Designing a nanobody against excinuclease ABC subunit C

The target is excinuclease ABC subunit C from Candidatus Giovannonibacteria, possibly a single domain of it.

Target sequence: MYFVYVLQSQKDGIIHIGSTGNVEKRLLAHNAGKVSYTKHKKPWQLIYREEVRDKHRAFSLERFYKTPQGQSILKKKIESKSQA

Starting nanobody, numbered sequentially along the chain: QVQLQESGGGLVQAGGSLRLSCVASGRTSSTRQHVWFRQAPGKERKFVAAIGKSVTDEAESVKGRFTISRDNAKNTVHLQMNSLKPEDTAVYYCHSVNLRNFRNYWGKGTQVTVSS

Predicted starting complex, target first:
Amino acid sequence: MYFVYVLQSQKDGIIHIGSTGNVEKRLLAHNAGKVSYTKHKKPWQLIYREEVRDKHRAFSLERFYKTPQGQSILKKKIESKSQA
Amino acid sequence: QVQLQESGGGLVQAGGSLRLSCVASGRTSSTRQHVWFRQAPGKERKFVAAIGKSVTDEAESVKGRFTISRDNAKNTVHLQMNSLKPEDTAVYYCHSVNLRNFRNYWGKGTQVTVSS
């Protein structure tokens, strides 16, 4: 079981989109400064996650969400979740 | 609704110990991740230690000196801080994330001051 997740930097508000088999461990890695790409923008807040069947589908969805069309769809999903 | 309250801070001499507590009011869940951060004046907020349902971790700068633990019956997360150094001086913040609904909560912080 895999996930696509979105983090928001509490330092400057920029988002990071990733995929993982374990969201809890991955969020800890980002906040512990163990991920070179994100360490300078910690702490990170988890603002969205979406379960996907497997690793390949999670990677494909992550790539899609990084496109302009995908980001528009993702933004709507994040906004509808926060209203719940 | 979850509210967080930190306690246990104070002034201590180098080499001493403090035990911080973070009490969560409201519904507790095994899907929660609790994180301690600290922030020295003029510095970035930095990771200290975390505890979730399946994992614990400590920053390298505190490894072997600080231990995070959780008491679910009391809705409390603890940070045991031993062998304190002046560089540990900071405001310590408790943070909680519910991994099912993505709600995030911060405490107001507790001051830890380590004198040499």

All structures and outcomes described here are computed predictions, and none comes from an experiment.

1. What happens when the binder's Val55, in CDR2, changes to Trp? Result: the variant is a poorer predicted binder than the starting design. Val55 rests against Glu24, Lys25 and Leu28 on a target helix, while the Trp variant cannot be placed reliably. The large indole ring probably does not fit there.

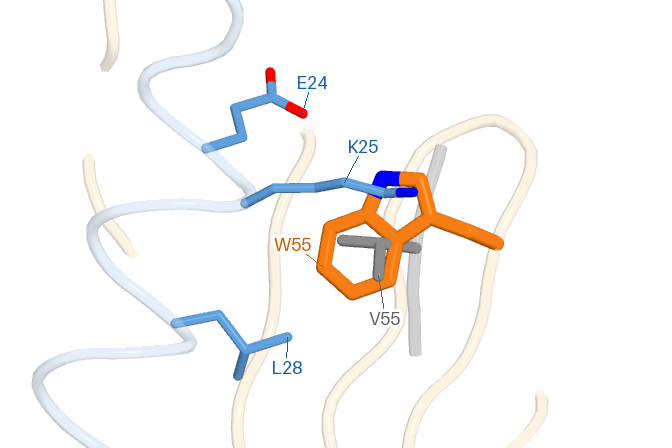
Val55 to Trp beside target Glu24, Lys25 and Leu28, with the old side chain gray, the new one orange and target residues blue. Here and below, any dashes link polar atoms that lie close in one sampled model; the discussion ignores those that don't recur across predictions.

2. How does Ser54 to Thr, also in CDR2, fare? Result: predicted affinity is about the same, and the starting design remains the running best. Ser54 grazes target Asn22 and Glu24, and Thr grazes only Glu24. The added methyl group seems to matter little.

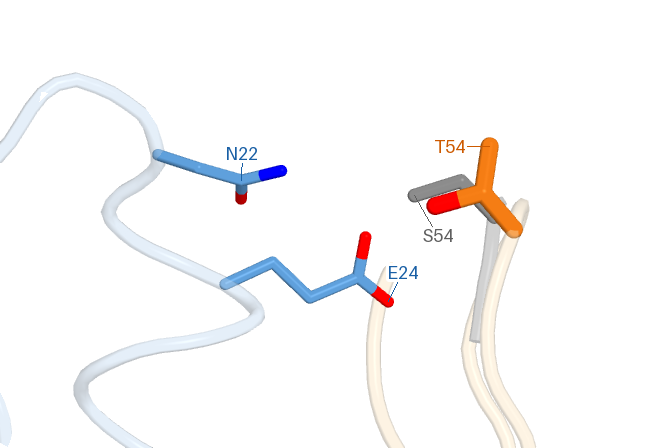
Ser54 to Thr, with target Asn22 and Glu24.

3. What does Gly52 to Tyr do in the same loop? Result: the replacement is predicted to be damaging. Gly52 lies just within reach of target Glu24, and with Tyr no dependable binding arrangement emerges. Glycine has no side chain, so the loop may need its compactness or its backbone freedom.

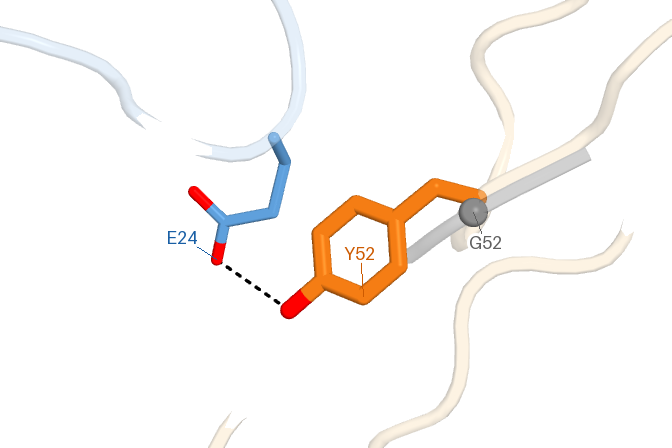
Gly52 to Tyr, with target Glu24.

4. In CDR3, what follows from Phe102 to Asn? Result: predicted binding is essentially unchanged, and Phe stays. Phe102 lies against the target strand at Leu46, Tyr48 and Arg49, and reaches helical Lys81. Asn meets just Leu46 and Ile47, so the aromatic ring appears dispensable.

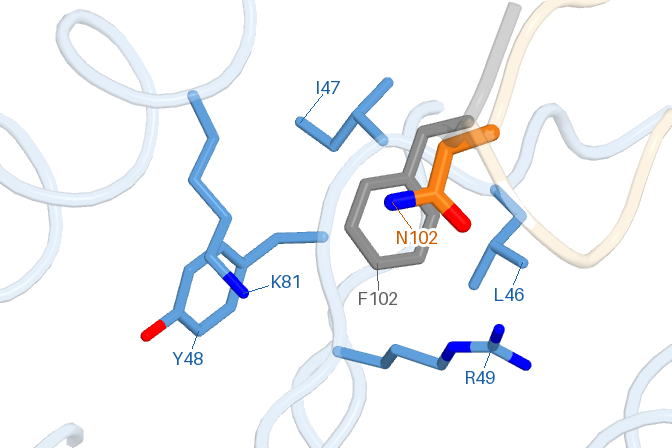
Phe102 to Asn, with target Leu46, Ile47, Tyr48, Arg49 and Lys81.

5. And Phe102 to Ala? Result: a large predicted gain makes this the running best. Ala sits against target Leu46 and Ile47, and the binder's framework Phe47 gains contact with target Leu28. Asn touches the same strand residues, so those contacts alone do not explain the difference. A small nonpolar group may let the binder settle closer without burying a polar amide.

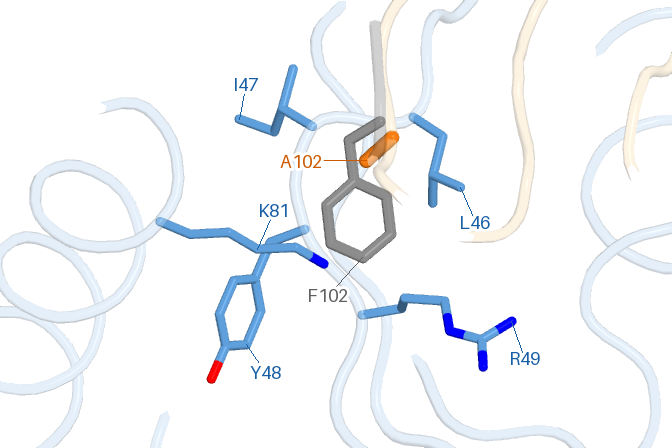
Phe102 to Ala, with target Leu46, Ile47, Tyr48, Arg49 and Lys81.

6. With Ala102 in place, what comes of Gly52 to Arg? Result: predicted affinity is much lower. Arg forms a salt bridge with target Glu24, and the binder's Gln33 and Arg103 gain contacts. However, the Lys53 backbone loses its hydrogen bond to Glu24, Val55 leaves target Lys25, and Phe47 leaves target Leu28. As with Tyr, a large side chain seems to disturb CDR2, here despite a complementary charge.

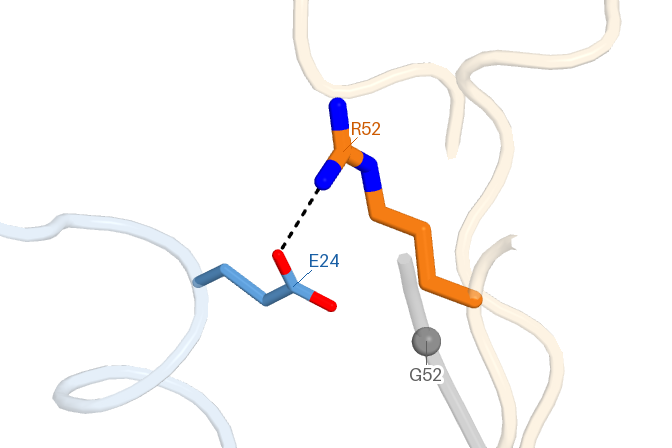
Gly52 to Arg, with target Glu24.

7. What is the effect of Gln33 to Arg in CDR1? Result: the variant is a far poorer predicted binder. Gln33 hydrogen-bonds to the backbone of target Glu24, whereas the Arg variant has no trustworthy modelled position. A longer, charged side chain may not fit where the neutral amide does.

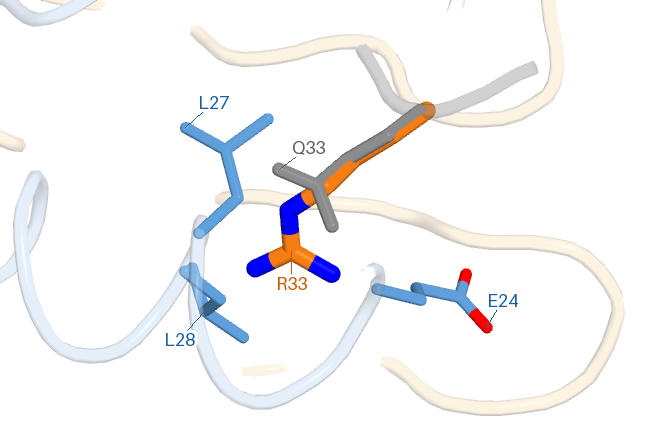
Gln33 to Arg laid onto the earlier design's pose, with target Glu24, Leu27 and Leu28.

8. How do Val55 to Asn in CDR2 and Asn101 to Tyr in CDR3 fare together? Result: the pair is predicted to be tolerated, without displacing the running best. Val55 contacts target Glu24 and Lys25, but Asn only brushes Lys25. Position 101 loses its faint contact with target Lys81, while the binder's Val97 gains one with target Leu27. These shifts may offset one another.

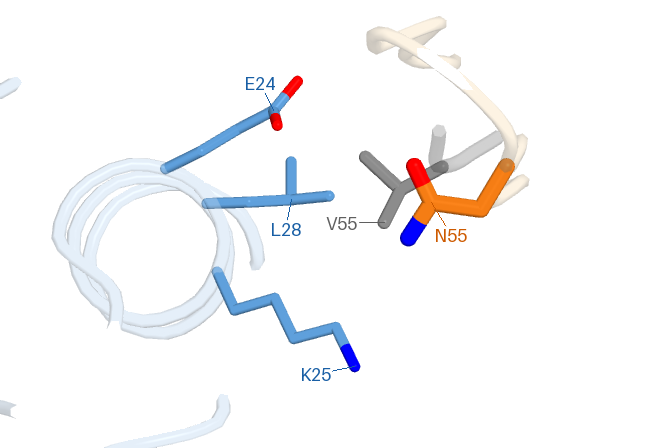
Val55 to Asn, with target Glu24, Lys25 and Leu28.

9. What about Gln33 to Glu in CDR1 with Arg100 to Gln in CDR3? Result: a large predicted loss follows. The complex becomes too uncertain to describe. Arg100 only skims target Arg49 and Lys81 in the running best, so suspicion falls on position 33. Unlike Gln, charged Glu cannot donate a hydrogen bond to the target backbone, though this variant does not isolate that effect.

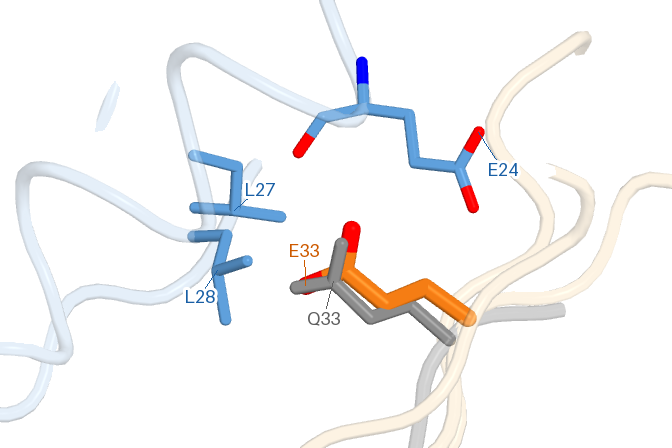
Gln33 to Glu, with target Glu24, Leu27 and Leu28.

10. What happens with Asp57 to Glu in CDR2 and Asn101 to Ser in CDR3? Result: the combination is predicted to be advantageous and becomes the running best. Glu keeps the salt bridge that Asp makes with Lys34 in a target loop, and its extra length may ease that pairing. Ser101 gives up the faint contact with target Lys81 and finds no lasting partner. Neither replacement can be credited alone.

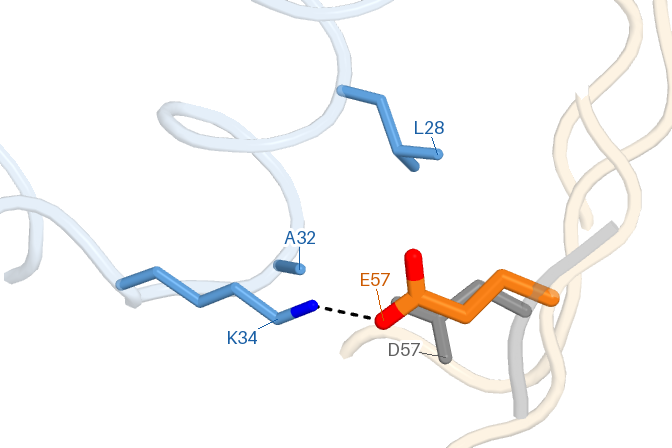
Asp57 to Glu, with target Leu28, Ala32 and Lys34.

11. How does CDR2 respond to Lys53 to Pro together with Ser54 to Thr? Result: this is a better predicted binder, and both replacements are carried forward. Pro, lacking a backbone NH, trades the hydrogen bond of Lys53 to target Glu24 for close packing against it. Thr54 keeps the backbone and side-chain hydrogen bonds that Ser54 by now makes to Glu24, and the Val55 backbone adds another. Proline may stiffen the loop in a useful shape, but it is never tested without Thr.

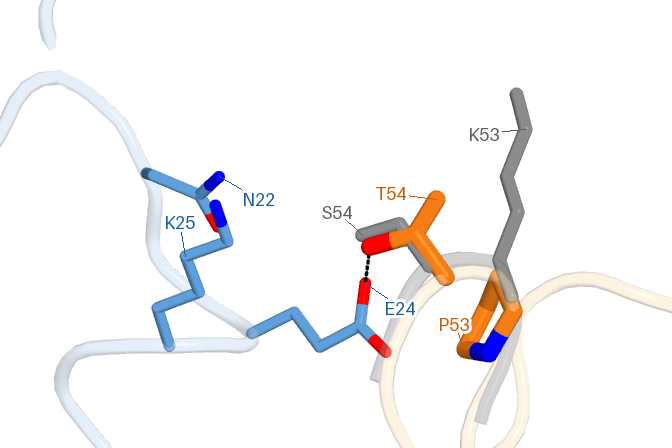
Lys53 to Pro and Ser54 to Thr, with target Asn22, Glu24 and Lys25.

12. What do Val55 to Leu in CDR2 and Arg100 to Asp in CDR3 bring? Result: predicted affinity hardly moves, and neither is kept. Leu preserves the backbone hydrogen bond to target Glu24 and the packing against Glu24, Lys25 and Leu28. Asp100 turns a glancing contact with target Arg49 into a salt bridge, with no evident net benefit.

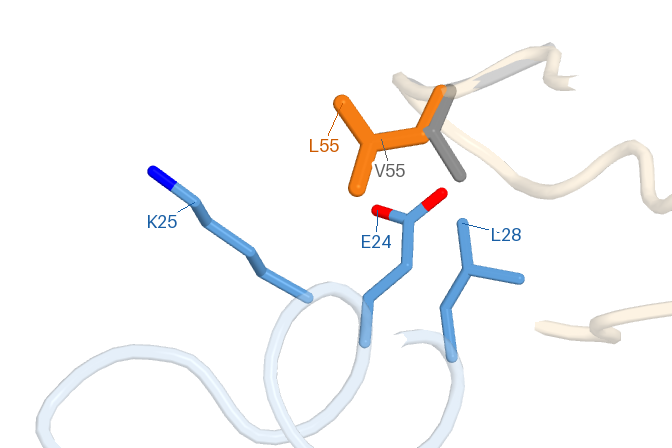
Val55 to Leu, with target Glu24, Lys25 and Leu28.

13. How does Glu57 to Arg in CDR2 fare alongside Ala102 to Ser in CDR3? Result: the pair is predicted to be severely damaging, and no credible complex is modelled. In the running best, Glu57 leans on target Leu28 and pairs with Lys34, which Arg would be expected to repel. Ala102 nestles against target Leu46, Ile47 and Tyr48, where Ser would add a polar hydroxyl. Either or both could be responsible.

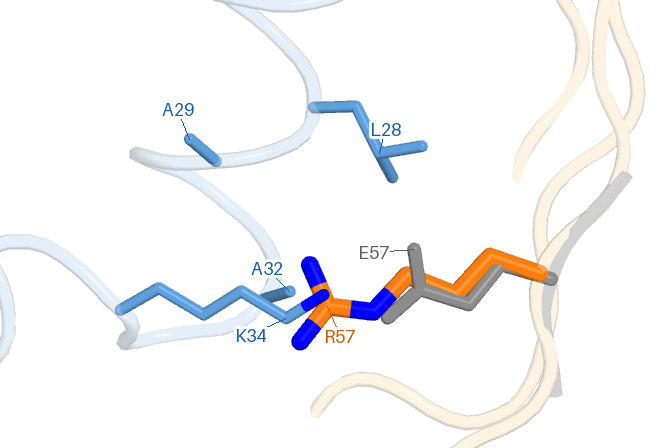
Glu57 to Arg laid onto the earlier design's pose, with target Leu28, Ala29, Ala32 and Lys34.

14. What does Leu99 to Phe do in CDR3? Result: predicted affinity is lower. Both residues touch target Glu24 and hydrogen-bond through their backbone to Arg49, and Phe also reaches Val23, Leu27 and Leu46. The binder's Gln33 gains packing against Glu24, but Val55 loses its backbone hydrogen bond there. The ring may nudge CDR2 out of place, outweighing the wider contact.

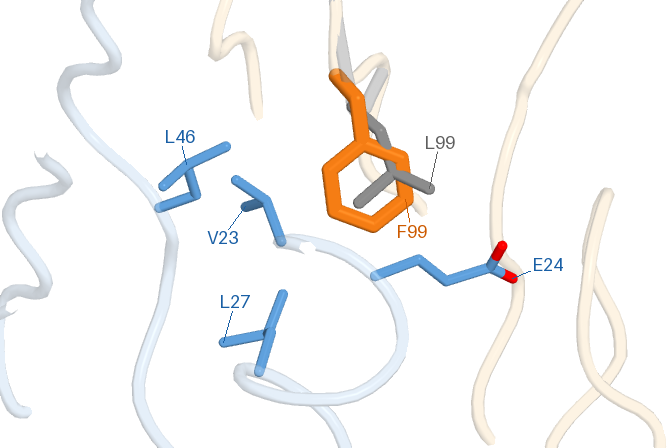
Leu99 to Phe, with target Val23, Glu24, Leu27 and Leu46.

15. In CDR1, what comes of Ser29 to Ile with Thr31 to Asn? Result: there is no appreciable predicted change, and the running best stands. Neither position engages the target consistently before or after, which probably explains the indifference.

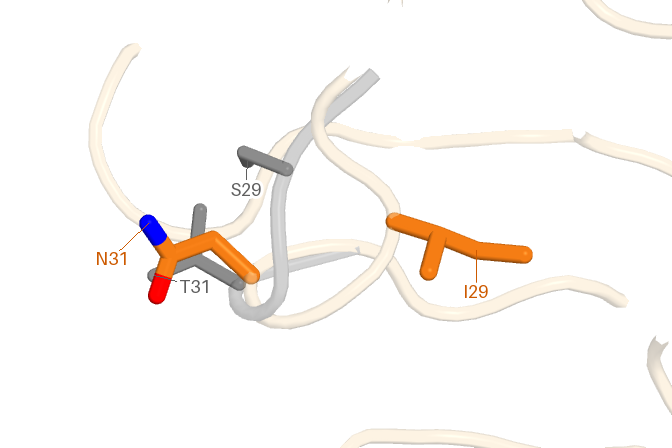
Ser29 to Ile and Thr31 to Asn, with no target residue close enough to be drawn.

16. What does Arg100 to Asp do by itself? Result: it is predicted to be tolerated but no better, so Arg stays. Asp again forms a salt bridge with target Arg49, while the binder's Arg103 loses its hydrogen bond to the backbone of target Ala84. The two may cancel, or the new bridge may simply be worth little.

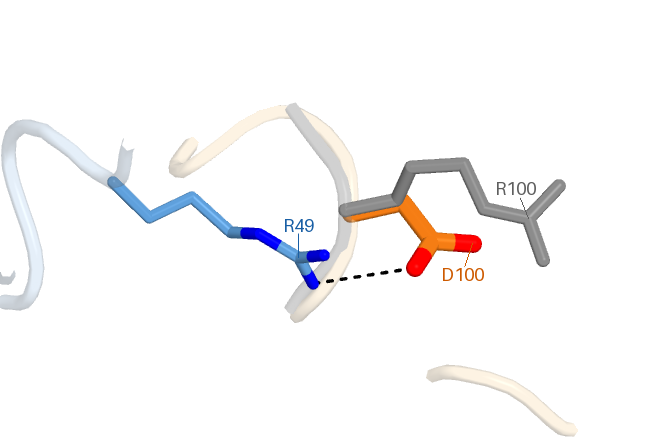
Arg100 to Asp, with target Arg49.

17. And Ala102 to Val in CDR3? Result: predicted binding stays level, and Ala is retained. Val keeps contact with target Leu46 and Ile47 and exchanges Tyr48 for Arg49. The binder's Val97 loses target Leu46, and Arg103 loses its bond to Ala84. The site seems to accept a slightly larger nonpolar group without rewarding it.

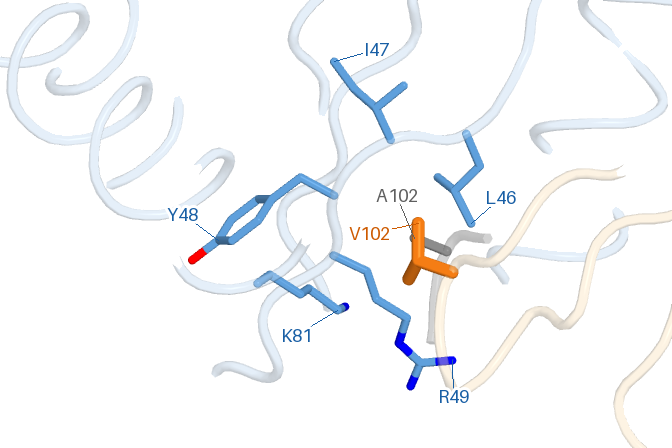
Ala102 to Val, with target Leu46, Ile47, Tyr48, Arg49 and Lys81.

The overall best is variant 11, which carries Lys53 to Pro, Ser54 to Thr, Asp57 to Glu, Asn101 to Ser and Phe102 to Ala. Its interface is modelled with confidence, and it is a far better predicted binder than the starting design.

Final sequence: QVQLQESGGGLVQAGGSLRLSCVASGRTSSTRQHVWFRQAPGKERKFVAAIGPTVTEEAESVKGRFTISRDNAKNTVHLQMNSLKPEDTAVYYCHSVNLRSARNYWGKGTQVTVSS

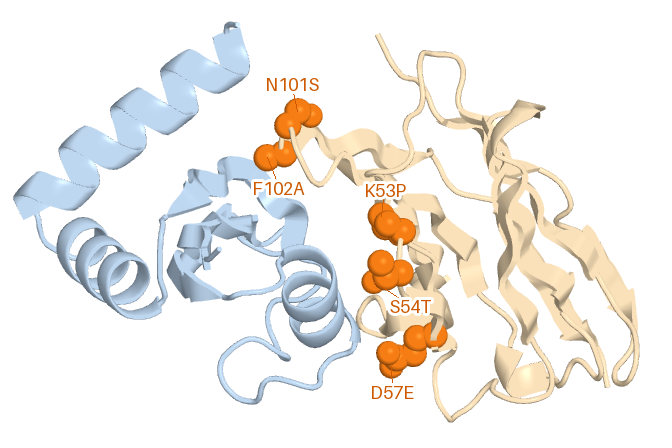
The whole final complex, with the target pale blue, the binder pale orange and side chains that differ from the start as orange spheres.

Along the target helix from Glu24 to Ala32, the predictions favor a compact CDR2 that hydrogen-bonds to Glu24. That means Gly at binder position 52, Pro53 with Thr54, and a modest side chain at 55, where Val serves and Leu and Asn are tolerated in paired replacements. They also favor neutral Gln33 against the Glu24 backbone and an acidic residue at 57 facing target Lys34. Framework Phe37, Arg45, Phe47 and Trp106, never varied, extend the interface over target residues including Leu28, Asn31 and Pro43.

Along the target strand from Gln45 to Arg49, the predictions favor Leu over Phe at binder position 99 and a small nonpolar residue, Ala or Val, at 102. The Leu99 backbone and Asn104 supply hydrogen bonds to this strand. They disfavor large side chains at 52, Trp at 55, Arg at 33, and the combinations that put Glu at 33 or Arg at 57. An added salt bridge or a wider contact brings no predicted gain here when existing hydrogen bonds are lost with it.